An aromatic side chain, a phenylalanine in a loop of an esterase from Treponema, is the landmark of this site, and an 80-residue minibinder starts with two of its helices against it. Every structure and binding effect described here is computed, and none is measured.

Target sequence: MREKIEFEIEGKKISIFGTENADFPLVILNTYGDEGEEVWNECHKLKCPPFSLASISNLDWNKDLSPWESPALYKKEEAFSGGADAYLLLLTEKIIPAICDSLVIKPSYVALAGYSLAGLFSIYSAYNAEVFARIASVSGSLWFPDFEDYVKFHEFLKMPDCVYLSLGDTELKAKNKVLSTVQDKTASLFELYKSKNIPVIFDLNKGNHFTEPALRTAKGIKWILEQ

Starting binder: MIEIDEEEYRGWTVRQTVQQVAEFGEQVDDPNELVRIMKIFIRLQDPPEQPILRHHFRMIFLDAFGELDEDEQDELDADD

Co-folded model of the target and the binder:
Amino acid sequence: MREKIEFEIEGKKISIFGTENADFPLVILNTYGDEGEEVWNECHKLKCPPFSLASISNLDWNKDLSPWESPALYKKEEAFSGGADAYLLLLTEKIIPAICDSLVIKPSYVALAGYSLAGLFSIYSAYNAEVFARIASVSGSLWFPDFEDYVKFHEFLKMPDCVYLSLGDTELKAKNKVLSTVQDKTASLFELYKSKNIPVIFDLNKGNHFTEPALRTAKGIKWILEQ
Amino acid sequence: MIEIDEEEYRGWTVRQTVQQVAEFGEQVDDPNELVRIMKIFIRLQDPPEQPILRHHFRMIFLDAFGELDEDEQDELDADD
């Protein structure tokens, strides 16, 4: 049985897989329900190139992953409170160094991946940190208010080597008027990154937002690893 | 009204459950019917997993019906 390495930093739970080689690329995955092992297993089924996965859970989801304050999608949901800069600082200055120091690894590069709001955060990170060389946004919440304008009018802090974008092909059919804009918003980002000569793809997977999220995340990880 | 055979779904993971309920969300025209189905699936899960299901089910409901009002939120949050 392969040993799973776990530890906690400032309330975030970190599960680490695939550390047998110190220079494997390191993929950071922000998760809602601690689904990192499911993603890891799907990556093996897809025969991903060798890599290390660090899955992070116990996030304060709407706070840690949102770029700025915005109204909740429904009345009783916790509002988006715009804590992404603080979480990005924690991630780059404490979490990633602790992973590398504790496991005595020196990744050839670090990548960031996420599903839904964590996908949005992965894109956002390229404008506010230098650590992440490759980005995967899987069914990313690119409908997030004002995010389209943000990426149009801001420069990367460090231009990523590549960006993976995907959605379910029926996400545009969502009855919620905000969520239904997601395909137009994602296509706009795809065209923007193409115009900047960033290696970028926009995959449309069969199904809605809830179809096979672990498999879809693993597809995104595979693609960025193969670039 | 969709009849749920609970024995068919007993022991399913959170991931399997979310995907199945999202499929029901595409089939059902009545919001009260979807809430009824969601509550059955929540009760089938172990207590620590129930909040995770409620999170995803609220998103499924928004996808299917566009809004989630206070009565529907209260029904999904209720332990009965």

That landmark is the target's Phe210. Each step edits the working design, the best binder so far, and is compared with it.

Should R58I go into an affinity-maturation round? Arg58, in the binder's helix 3, lies against the target's Tyr74 and hydrogen-bonds to it. The edit is optional, as predicted binding is about the same, and Arg58 stays. Isoleucine keeps the contact without the hydrogen bond, which suggests that bond is dispensable.

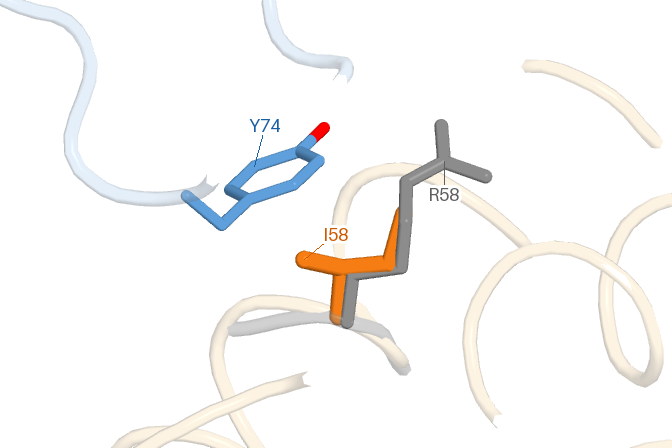
R58I beside the target's Tyr74, with the old side chain in gray, the new one in orange and target residues in blue. In every panel, a dashed line is a polar contact in that particular model; the discussion ignores those that don't recur across predictions.

Could D63E cost the binder some of its grip? Asp63, in helix 3, touches the target's Ala174 and Phe210, and its backbone hydrogen-bonds to that of Lys175. No, the modelled grip holds steady, and the edit is left out. Glutamate makes the same contacts, so a longer acid seems to add nothing.

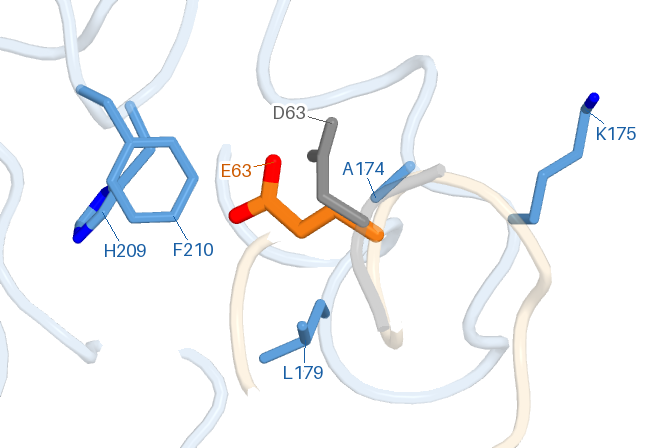
D63E with the target's Ala174, Lys175, Leu179, His209 and Phe210.

How does D63Y compare with the working design? It replaces that same aspartate, next to the target's Ala174, Lys175 and Phe210, with an aromatic residue. It is predicted to bind better and is carried forward. Tyr63 keeps the old contacts, reaches the target's Leu179 and His209, and hydrogen-bonds to the histidine. A ring probably fills this largely nonpolar recess better than either acid.

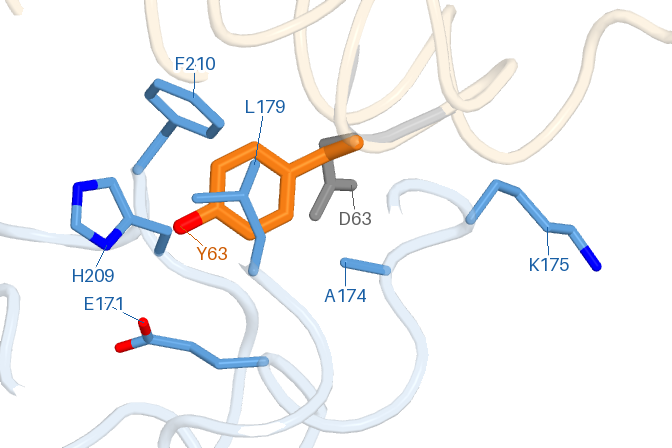
D63Y among the target's Glu171, Ala174, Lys175, Leu179, His209 and Phe210.

Is P48E worth taking into affinity maturation? Pro48, in helix 3, has no lasting contact with the target. It is optional, with computed binding essentially unchanged, and proline remains. Glutamate finds no steady partner either, and the binder's Ile52 loses touch with the target's Gly33 at no evident cost.

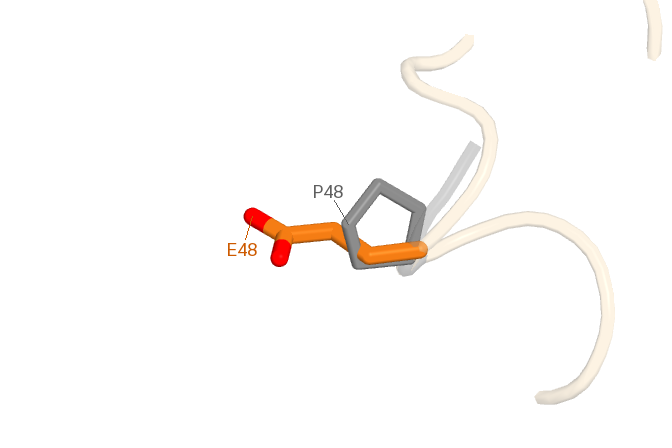
P48E, with no target residue near enough to draw.

Might A22H loosen the binder's hold? Ala22, in helix 1, rests against the target's Phe210. Yes, the predicted hold is far weaker, and alanine stays. Histidine still meets Phe210 and adds a hydrogen bond to the target's Asn208, but the binder's Gln19 loses its contact with Thr211 and its bond to the Glu212 backbone. The larger side chain probably pushes helix 1 away from this target loop.

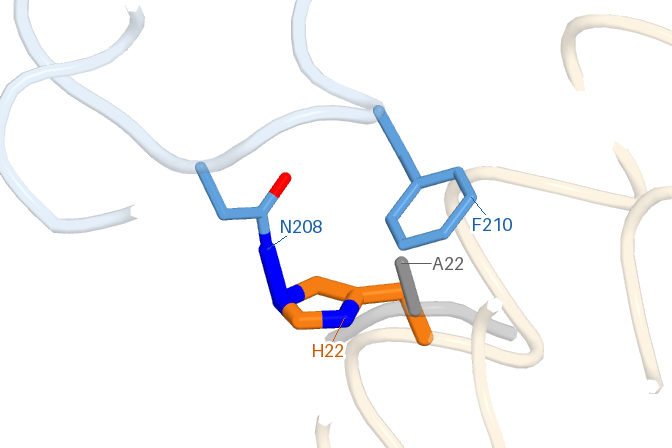
A22H next to the target's Asn208 and Phe210.

How does Y63F measure up? It removes the hydroxyl from the binder's Tyr63, which hydrogen-bonds to the target's His209 and sits among Ala174, Leu179 and Phe210. It is expected to match the working design, which keeps tyrosine. Phenylalanine loses the His209 bond but retains those neighbors and touches the target's Glu171, while the binder's Ile52 slips off Gly33. The ring, more than the hydroxyl, appears to be what counts.

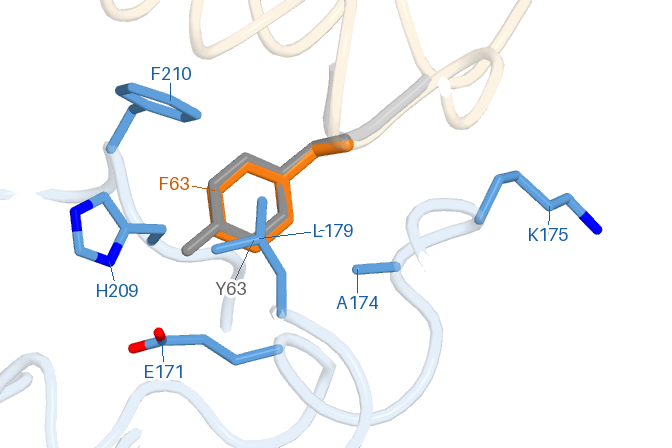
Y63F among the target's Glu171, Ala174, Lys175, Leu179, His209 and Phe210.

Does E70D belong in a maturation round? In the working design Glu70, in helix 4, lies against the target's Lys75. The edit is optional, since predicted binding hardly moves, and it is not adopted. Aspartate forms a salt bridge with Lys75 and touches Lys76. Such flexible lysines may offer little reward, because charges that pair up must give up some of their surrounding water.

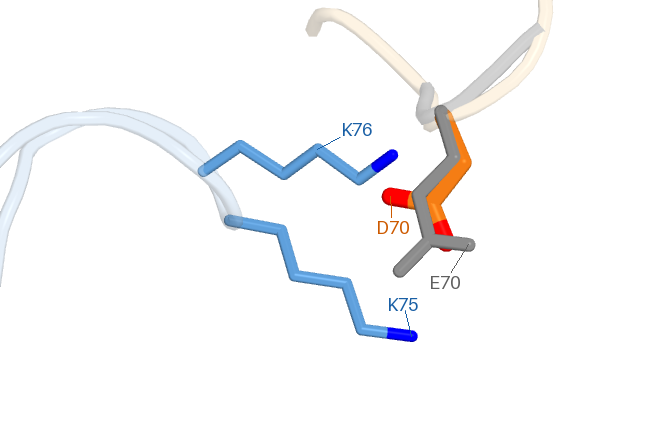
E70D near the target's Lys75 and Lys76.

Could L62F weaken the binder's grip? Leu62, in helix 3, nestles against the target's Leu73 and Tyr74. Yes, the computed grip loosens greatly, and leucine is retained. Phenylalanine keeps both neighbors and reaches the target's Asn176 and Leu179, but the binder's Met59 loses its own contact with Leu179. The ring may crowd a space that leucine already fills, so touching more residues need not mean a better fit.

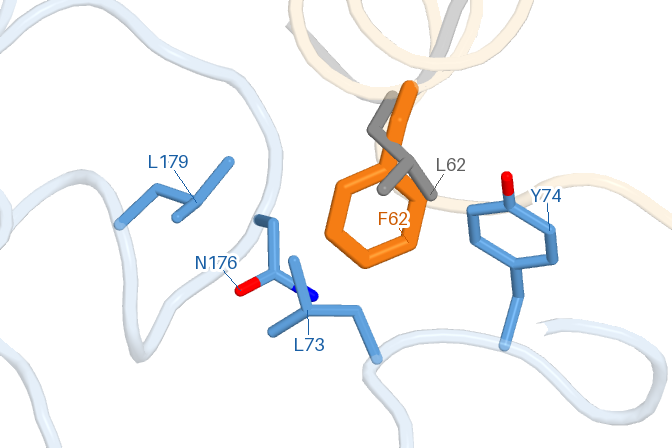
L62F with the target's Leu73, Tyr74, Asn176 and Leu179.

Where does Q19E stand against the working design? Gln19, in helix 1, touches the target's Thr211 and hydrogen-bonds to the backbone of Glu212. The prediction puts the two about level, so glutamine stays. Glutamate preserves the hydrogen bond and trades the Thr211 contact for Pro213. Both side chains offer an oxygen at the same reach, which may be why either serves.

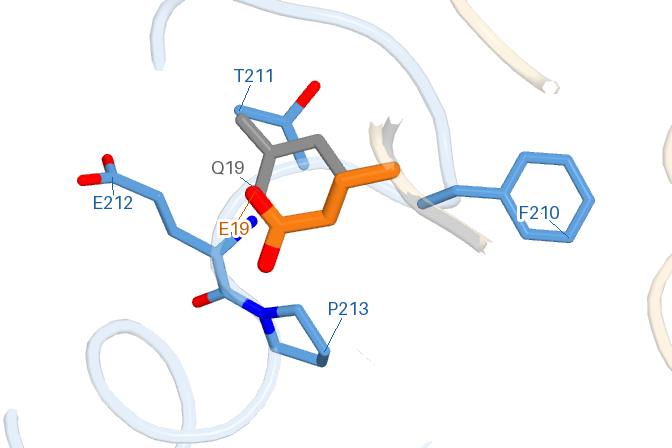
Q19E along the target's Phe210, Thr211, Glu212 and Pro213.

Should Q19I go forward for maturation? It puts a branched hydrocarbon in place of the glutamine that meets the target's Thr211 and bonds to the Glu212 backbone. No, it is predicted to undermine binding and is dropped. Isoleucine only grazes the target's Phe210 and Glu212, and the binder's Met59 loses contact with Leu179. The likely fault is the missing hydrogen bond, which glutamine and glutamate both supply.

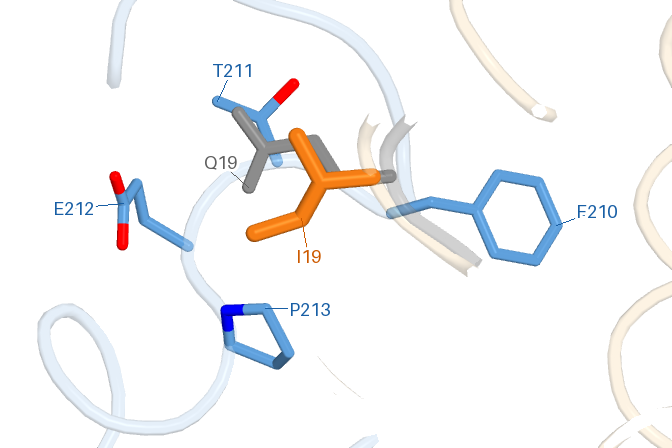
Q19I along the target's Phe210, Thr211, Glu212 and Pro213.

Might I60L cost the binder part of its hold? Ile60, in helix 3, presses against the target's Phe210. Yes, predicted binding falls sharply, and isoleucine stays. The variant cannot be placed on the target with confidence, so no new contacts explain the loss. Leucine differs only in where it branches, hinting that exact shape matters, either against Phe210 or within the binder.

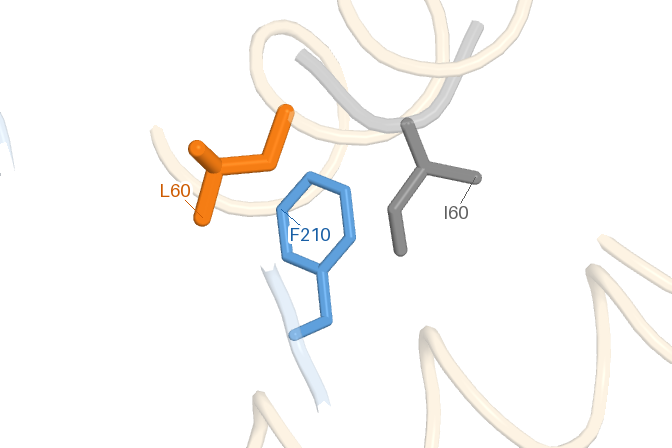
I60L, laid onto the earlier design's pose, beside the target's Phe210.

How does I60R fare against the working design? It swaps the same isoleucine, beside the target's Phe210, for a long, charged residue. It is predicted to do far worse and is discarded. Again the binding position is too uncertain to yield contacts. Charge may be unwelcome here, but as leucine also fares badly, losing isoleucine's shape is the simpler inference.

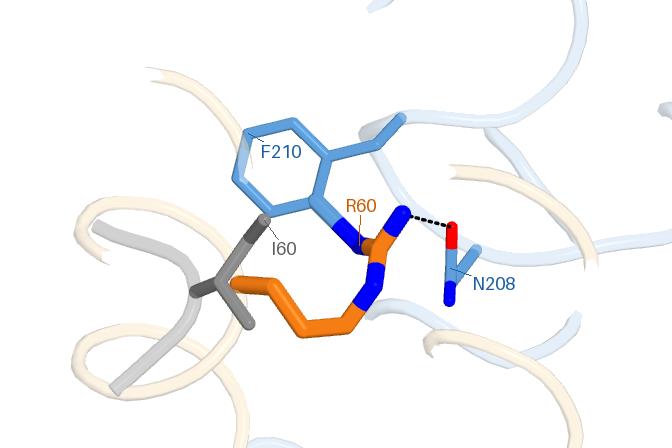
I60R near the target's Asn208 and Phe210.

Is L68M a candidate for maturation? Leu68, in the loop between helices 3 and 4, leans on the target's Tyr74. It is optional, with modelled binding much as before, and leucine is kept. Methionine merely brushes the ring, so close contact from this position seems to matter little.

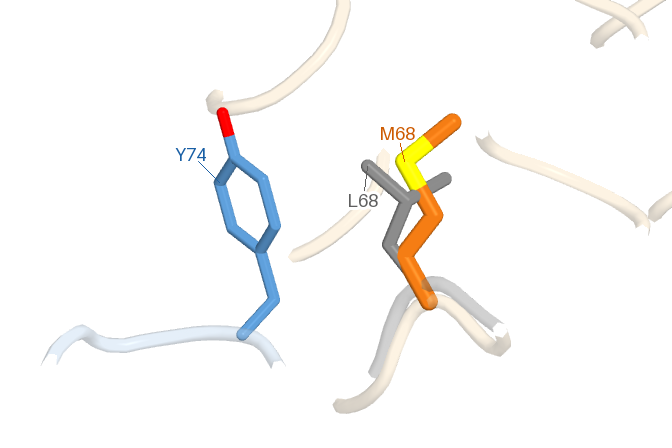
L68M beside the target's Tyr74.

Could R15K slacken the binder's grip? In the working design Arg15, in helix 1, lies against the target's Glu35 and Glu38 and forms salt bridges with both. Yes, the predicted grip loosens, and the edit is rejected. Lysine touches only Glu38, with no salt bridge, and the binder's Ile52 loses the target's Gly33. It apparently gives up arginine's interactions without supplying anything in return.

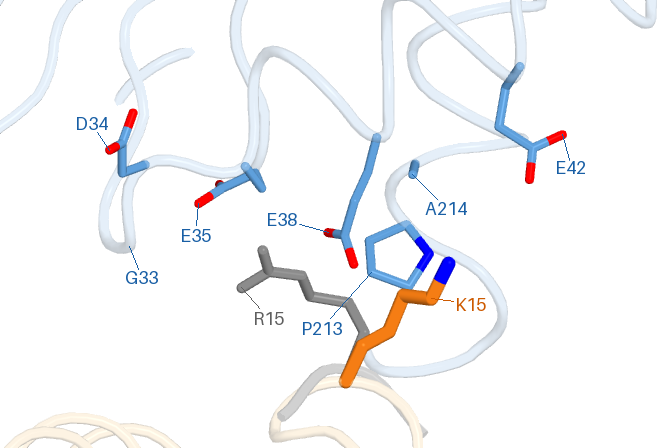
R15K near the target's Gly33, Asp34, Glu35, Glu38, Glu42, Pro213 and Ala214.

How does R15L compare with the working design? It exchanges that arginine, salt-bridged to the target's Glu35 and Glu38, for an uncharged side chain. It is predicted to bind better and joins Tyr63 in the working design. Leucine touches both glutamates and also the target's Pro213. The binder's Thr13 gains a hydrogen bond to Glu38, and its Gln19 settles against Phe210 and Glu212. A compact nonpolar residue probably seats helix 1 more snugly, repaying the lost salt bridges as lysine does not.

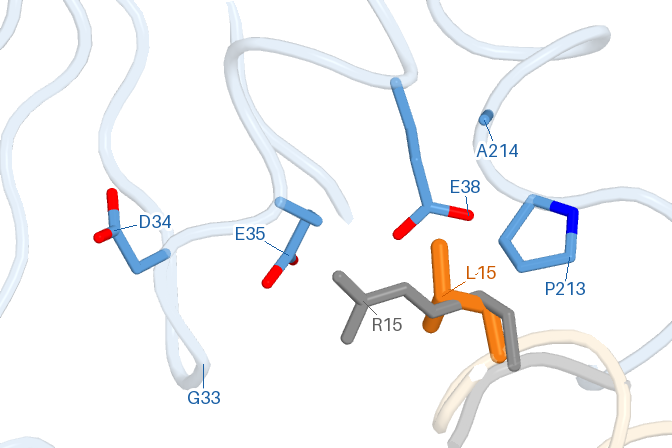
R15L near the target's Gly33, Asp34, Glu35, Glu38, Pro213 and Ala214.

Should D74A enter a maturation round? The binder's Asp74, in helix 4, forms a salt bridge with the target's Lys76. The edit is optional, as predicted binding seems unaffected, and aspartate stays. Alanine makes no lasting contact, so this bridge appears to contribute little.

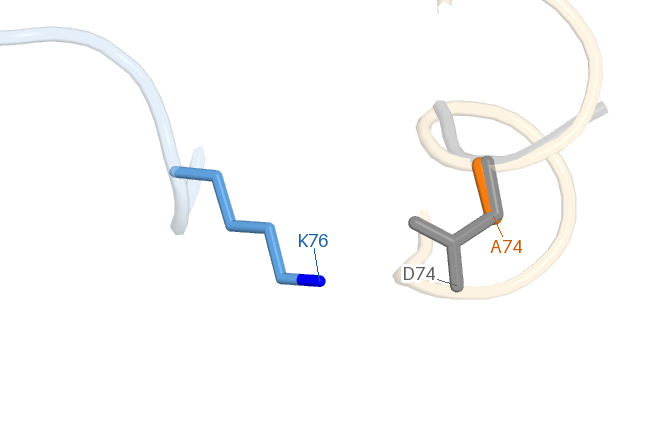
D74A near the target's Lys76.

The best design overall carries R15L+D63Y. It is predicted to bind far better than the starting binder, with a confidently modelled interface.

Final binder: MIEIDEEEYRGWTVLQTVQQVAEFGEQVDDPNELVRIMKIFIRLQDPPEQPILRHHFRMIFLYAFGELDEDEQDELDADD

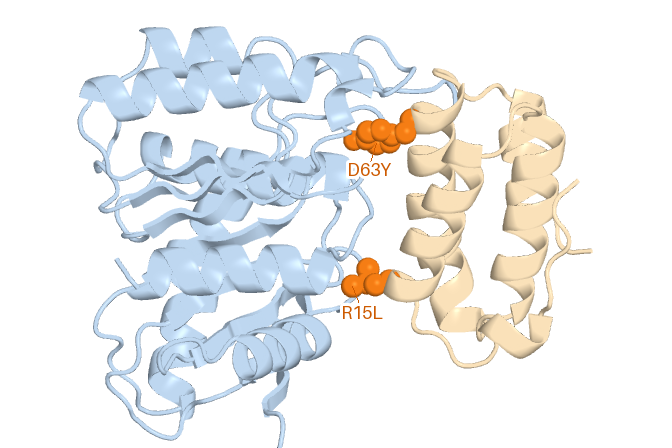
The whole final complex, with the target in pale blue, the binder in pale orange and the side chains that differ from the start as orange spheres.

What does this target want from a binder? The predictions favor a close fit around its Phe210, which the binder surrounds with Val18, Gln19, Ala22, Met59, Ile60 and Tyr63. They favor an aromatic ring at binder position 63, tyrosine or phenylalanine, and leucine at 15, within reach of the target's Pro213. Position 19 does best with a side chain that can hydrogen-bond to the target's Glu212 backbone. Alanine at 22, isoleucine at 60 and leucine at 62 are best left in place.

The computed results argue against added bulk at 22 or 62, leucine or arginine at 60, isoleucine at 19 and lysine at 15. Binder positions 48, 58, 68, 70 and 74 tolerate the edits tried without gaining from them. Overall, the predictions favor well-fitted nonpolar contact and a hydrogen bond to the target's backbone over salt bridges to its charged side chains.